User: A strand isoleucine on the target, a DUF6916 family protein from Sphingomonadales, touches several loops of this nanobody. What does that site want?
Target sequence: MSNTECIGWSDFAGREGRAYTLQAGGDLHEVTLEHAKHLGGAIRAGGSFRLAFRGPCEPVLPQAVYRLQGEDFDGEIFLVPISRDDTGTLYEAIFN
Starting nanobody: EVQLVESGGGLVQAGGSLRLSCVASGINIEDHIMAWYRQPPGNERDWVATIHRDSPLYADSVKGRFTVSRDNAKNTLYLQMNSLEPEDTATYYCWDYENDIWGQGTLVTVSS

The two are predicted to dock like this:
Amino acid sequence: MSNTECIGWSDFAGREGRAYTLQAGGDLHEVTLEHAKHLGGAIRAGGSFRLAFRGPCEPVLPQAVYRLQGEDFDGEIFLVPISRDDTGTLYEAIFN
Amino acid sequence: EVQLVESGGGLVQAGGSLRLSCVASGINIEDHIMAWYRQPPGNERDWVATIHRDSPLYADSVKGRFTVSRDNAKNTLYLQMNSLEPEDTATYYCWDYENDIWGQGTLVTVSS
């Protein structure tokens, strides 16, 4: 499942360290944007990019679309849990 | 140069098993987040499994059937696939999160 084309690099560029809320069903989970990497290319307006968000160690949210909300953002993104350790669970979103 | 090379794909009947390998060169994968993705014919690339150190994570669709592991001495990531279903037919890719490097893929075809 790919993320929507109306979300662009400018929505996340320079925003590492910001807190966001993921809405998973009736529950809210706080995550922090840990990495934002611009990949470039011409297919997506502003280029492709990938994000990594760190959330709590548990629960590990399954791969799915979640509503992500922050001060400057409110949209749906597809997240994959890619790592879990004593500092939390890391989720990736890729926007091709 | 950093490279990931997948192998072990092939044609297998439903209910069968395969073991995929991903050999890394130019990097040491021991502490990296390493993952398997797959791309079914005509579809987008889907996450299958990730391993970081000794902590694996699995997509719901493969949980209980697939096992990701690594052999640090061989610098190799593995995917053991059991109880294969036709829906598992895809090109399987190895991925290194740290370097954002993909292998070229290995095709798995599961016949009914």

Model: That is the target's I82, met by binder I33 in CDR1, T50 in CDR2, and W95 and Y97 in CDR3. Numbering is sequential along each chain, with no antibody scheme. All structures and binding outcomes here are computed predictions, not measurements. Each mutant is compared with the parent, the best design so far.

User: How would Y to H at position 97 change engagement with the target?

Model: It sharply weakens predicted engagement. Y97 rests against the target's R50, I82 and L90, and its backbone hydrogen-bonds to R50. The mutant has no reliable pose, perhaps because the smaller, more polar ring covers this patch poorly.

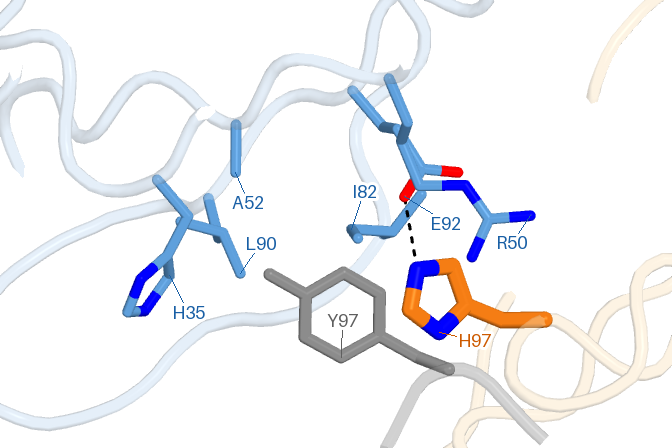
Y to H at position 97 near target R50, I82 and L90, with the old side chain gray, the new orange and target residues blue. In every panel, a dashed line is a polar contact in that particular model; the discussion ignores those that don't recur across predictions.

User: Does I to Y at position 33, with T to I at position 50, make a better binder?

Model: No, a much worse one in the prediction. Both original residues touch target I82, and I33 also meets S83. The mutant cannot be placed confidently. Extra bulk may crowd I82, but neither change can be blamed alone.

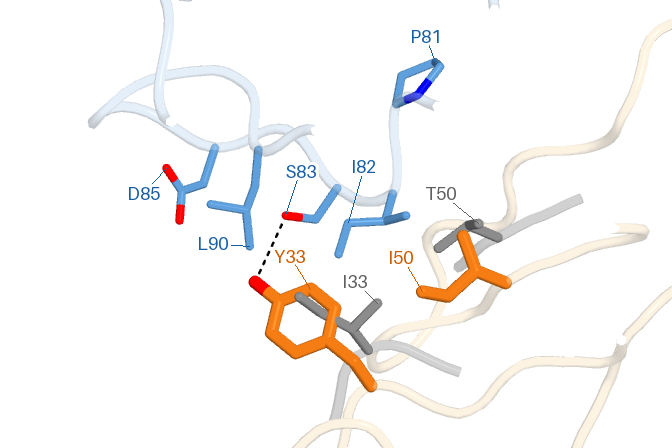
I to Y at position 33 and T to I at position 50, near target I82 and S83.

User: Which direction does affinity move with L to I at position 57?

Model: Steeply downward, as modelled. L57 in CDR2 lies across the target's P81, I82 and S83, and the mutant finds no dependable pose. Isoleucine is equally large but branches closer to the backbone, so shape may matter.

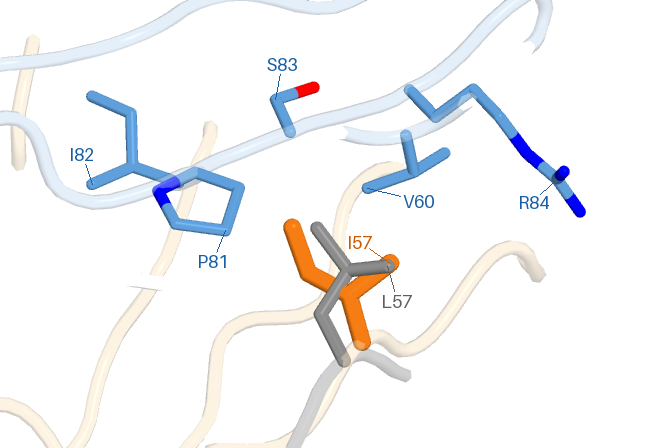
L to I at position 57 beside target P81, I82 and S83.

User: Would H to R at position 52, with S to D at position 55, be a gain or a loss?

Model: A large predicted loss. In CDR2, H52 hydrogen-bonds to target S83, while S55 only grazes R84. With two new charges and no trustworthy pose, the cause stays open.

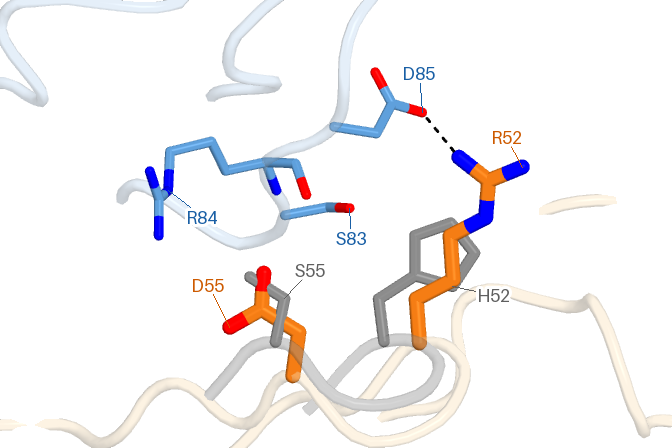
H to R at position 52 and S to D at position 55, near target S83, R84 and D85.

User: Is T to S at position 50 predicted to strengthen or weaken binding?

Model: Predicted to strengthen it greatly. T50 simply touches target I82, whereas S50 keeps that contact and hydrogen-bonds to the I82 backbone. Shedding a methyl group probably lets the hydroxyl reach the strand. This mutant becomes the parent.

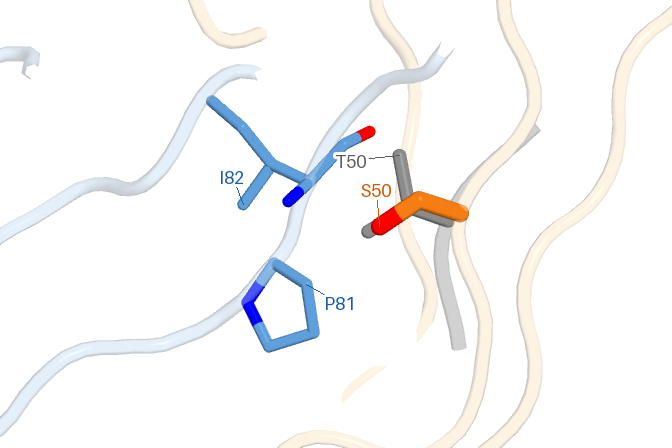
T to S at position 50 beside target P81 and I82.

User: What happens to binding with I to L at position 33?

Model: Predicted binding deteriorates badly. I33 fits against the target's I82 and S83, and with leucine the pose becomes uncertain. Both side chains are hydrophobic and equal in size, suggesting that this spot needs isoleucine's particular shape.

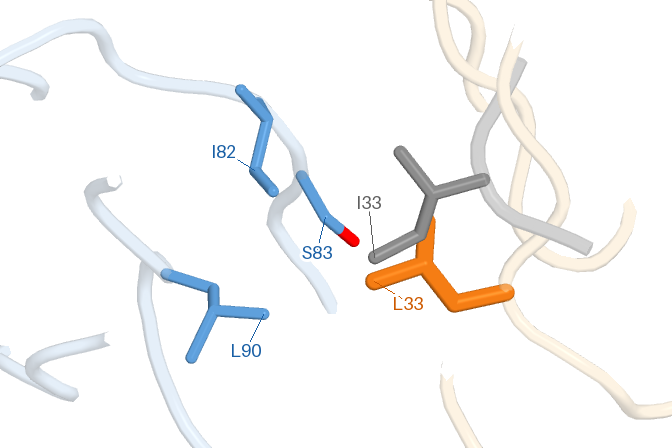
I to L at position 33 near target I82, S83 and L90.

User: How would D to P at position 100 affect engagement?

Model: It strengthens modelled engagement. D100 in CDR3 touches target R50, while P100 settles against K37 and L39. Binder W95 leaves I82, meets I94 and hydrogen-bonds to E92, and binder Y97 gains a hydrogen bond to H35. Proline may hold the loop in a better-fitting shape. The parent now carries S50 and P100.

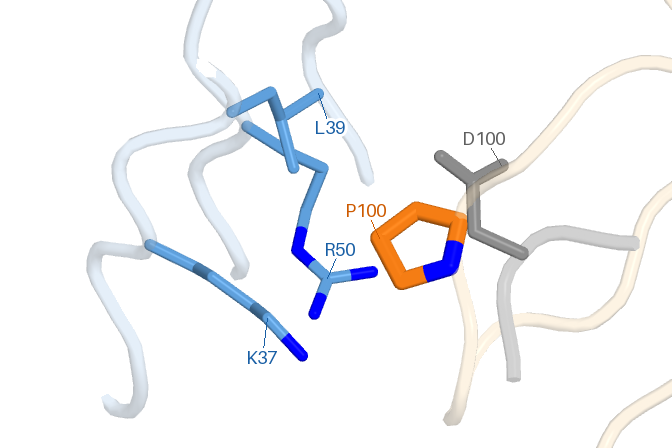
D to P at position 100 among target K37, L39 and R50.

User: On this parent, does Y to H at position 97 make a better binder?

Model: No, it is predicted to be about the same. H97 gives up the target's H35 and A52 but hydrogen-bonds to R50 and E92, still touching L90. Elsewhere, binder Y37 reaches I94 and binder H52 loses its bond to S83. These exchanges may balance. The same change costs the starting design dearly, so its effect depends on the surrounding residues. Y97 stays.

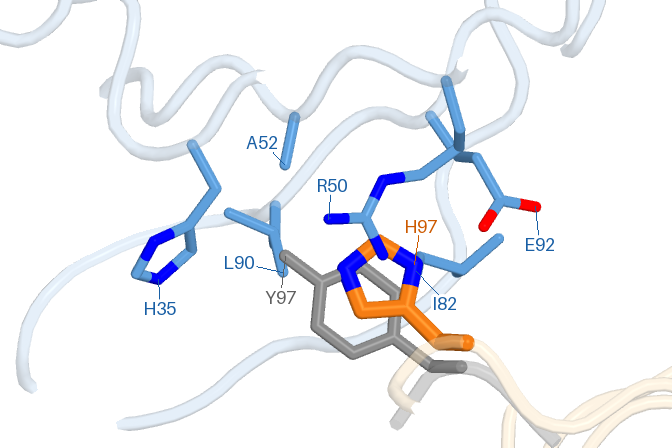
Y to H at position 97 among target H35, R50, L90 and E92.

User: Where does affinity go with L to Y at position 57 and P to Q at position 100?

Model: Far downward, by prediction. The parent's L57 touches target S83, and P100 touches K37 and L39. No convincing pose emerges for the mutant. A bulky ring, a looser CDR3 or both could be responsible.

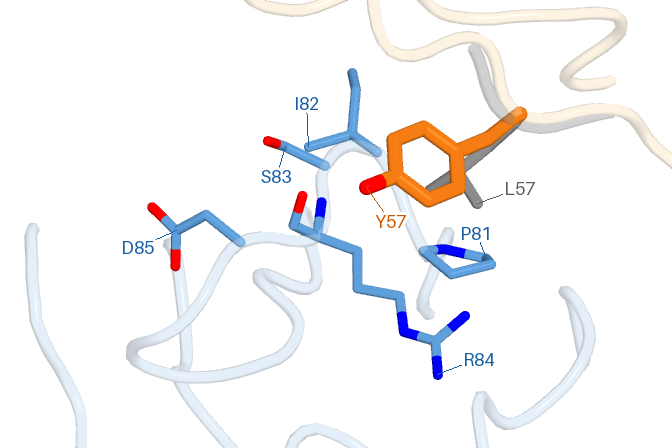
L to Y at position 57 near target P81, S83 and R84, with the mutant laid onto the parent's pose.

User: Would S to T at position 50 be a gain or a loss?

Model: A heavy loss in the model. Threonine still touches target I82 but loses the backbone hydrogen bond, and binder Y97 loses its bond to H35. This reversal supports the idea that the methyl group obstructs the hydroxyl's approach.

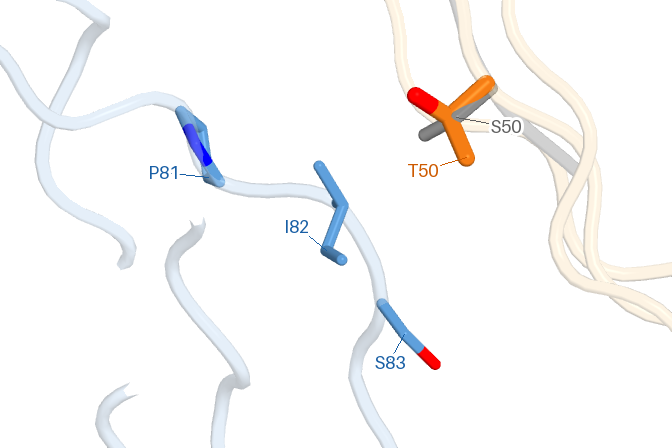
S to T at position 50 beside target P81, I82 and S83.

User: Is Y to I at position 97 expected to strengthen or weaken binding?

Model: Expected to weaken it. I97 keeps the target's R50 and E92 but lets go of H35, A52 and L90. New contacts from binder Y37 to I82 and binder D46 to the M1 backbone apparently do not compensate. A flat ring seems to suit this patch better than a branched chain.

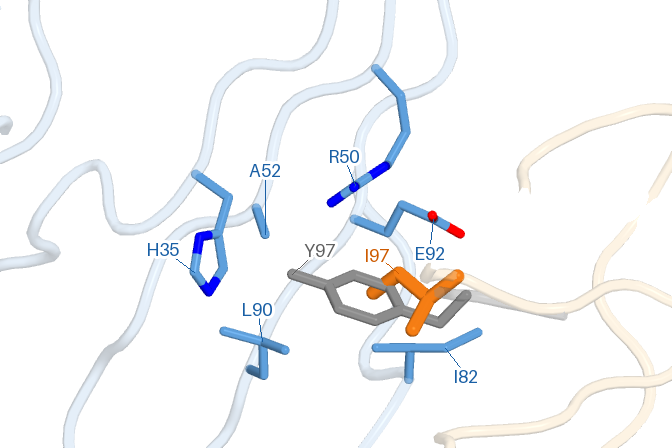
Y to I at position 97 among target H35, R50, A52, L90 and E92.

User: What happens to binding when the binder carries H to K at position 52?

Model: It probably stays level, according to the prediction. H52 hydrogen-bonds to target S83, which K52 merely brushes, so that bond looks dispensable. The parent keeps H52.

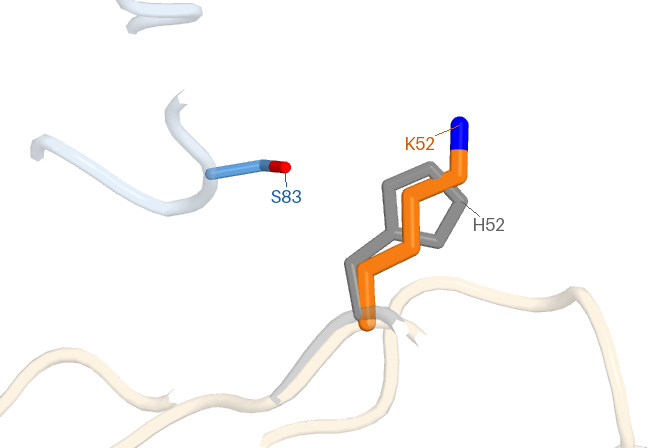
H to K at position 52 beside target S83.

User: How would S to N at position 50, with S to G at position 55, alter engagement?

Model: It greatly weakens computed engagement. The parent's S50 bonds to the target's I82 backbone and S55 hardly reaches R84, while the mutant's placement is unreliable. Asparagine may be too large, or glycine may loosen CDR2; the two effects cannot be separated.

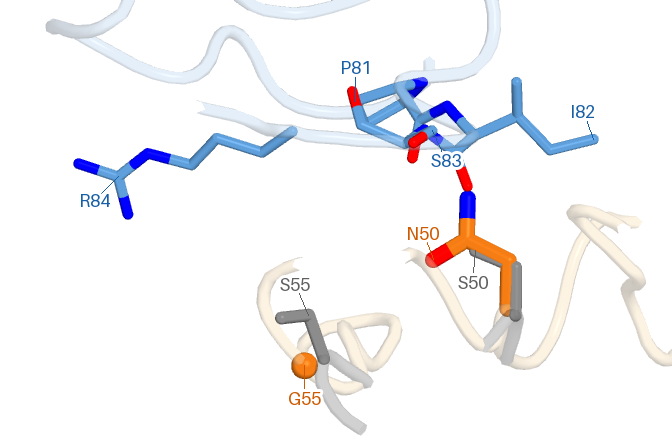
S to N at position 50 and S to G at position 55 near target I82 and R84, with the mutant laid onto the parent's pose.

User: Does L to I at position 57 make the current parent a better binder?

Model: No, it is predicted to be far worse. I57 touches the target's P81 and R84 as well as leucine's partner S83, but binder Y97 loses its bond to H35. The contacts alone do not explain so large a drop, though branching near the backbone may shift the binder's seating.

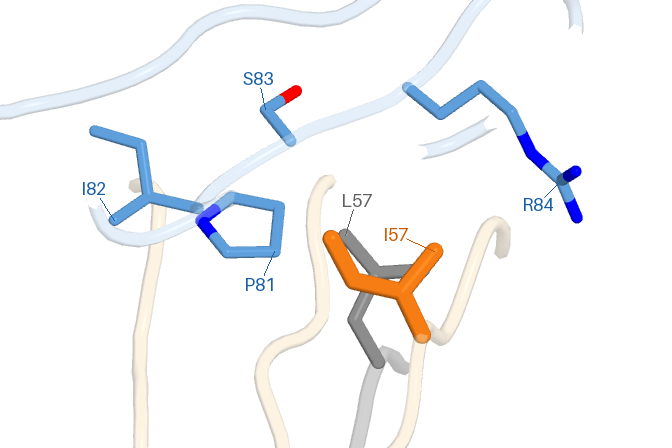
L to I at position 57 beside target P81, S83 and R84.

User: Which way does affinity move with H to D at position 52 and Y to F at position 97?

Model: Upward, in the prediction. D52 keeps the hydrogen bond to target S83 and also packs against it. F97 lacks the hydroxyl that bonds to H35 but rests against that residue, keeping R50, A52, L90 and E92. Binder Y37 gains contact with I94. Closer packing may explain the gain, though neither change can take the credit alone. Both join the parent.

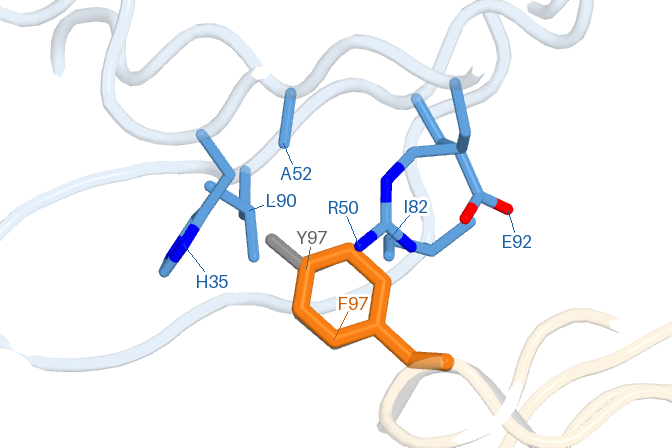
Y to F at position 97 among target H35, R50, A52, L90 and E92.

User: Would L to M at position 57 be a gain or a loss?

Model: Neither, as predicted binding barely moves. M57 keeps target S83 and adds P81. Like leucine, methionine has no branch next to the backbone, which may be why it is tolerated. L57 stays.

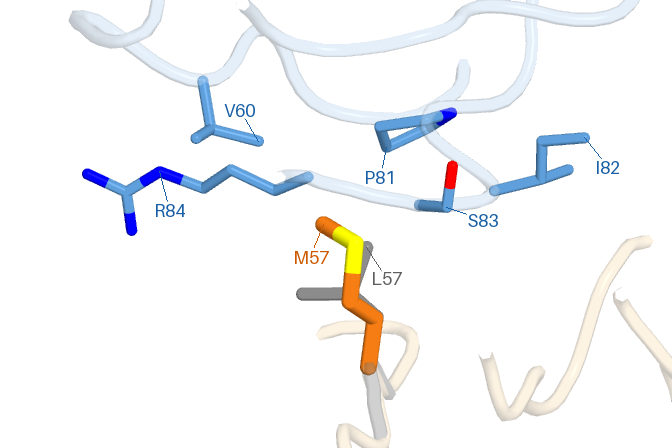
L to M at position 57 beside target P81 and S83.

User: Which design comes out best overall?

Model: The one with T to S at position 50, H to D at position 52, Y to F at position 97 and D to P at position 100. It is predicted to bind far better than the start, with a confidently modelled interface.
Its sequence: EVQLVESGGGLVQAGGSLRLSCVASGINIEDHIMAWYRQPPGNERDWVASIDRDSPLYADSVKGRFTVSRDNAKNTLYLQMNSLEPEDTATYYCWDFENPIWGQGTLVTVSS

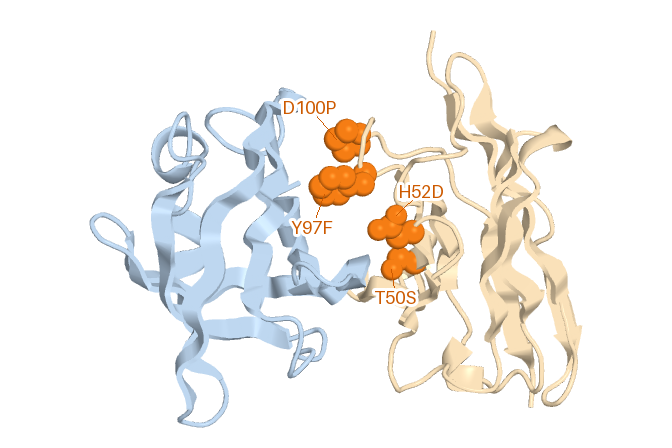
The final complex, with the target pale blue, the binder pale orange and the changed side chains as orange spheres.

User: So what does this target want from a binder?

Model: The predictions favor a close fit along the target strand bearing I82 and S83. That means isoleucine at binder position 33, a small serine at 50 to bond with the I82 backbone, and leucine or methionine at 57. Position 52 is more permissive, taking histidine, lysine or, alongside F97, aspartate.

In CDR3 they favor an aromatic ring at 97 over the target's H35, R50, A52, L90 and E92, and proline at 100 against K37 and L39. The modelled interface also uses binder W47 against target Q63, V80 and P81, binder Y37 and W95 against E92 and I94, and binder W102 against I94 and N96, though these positions are never varied.

The predictions argue against leucine at 33, threonine at 50, and isoleucine at 57 or 97. Larger residues at 33 and 50 are suspect too, but appear only in paired changes. Near I82, even a conservative swap can be costly.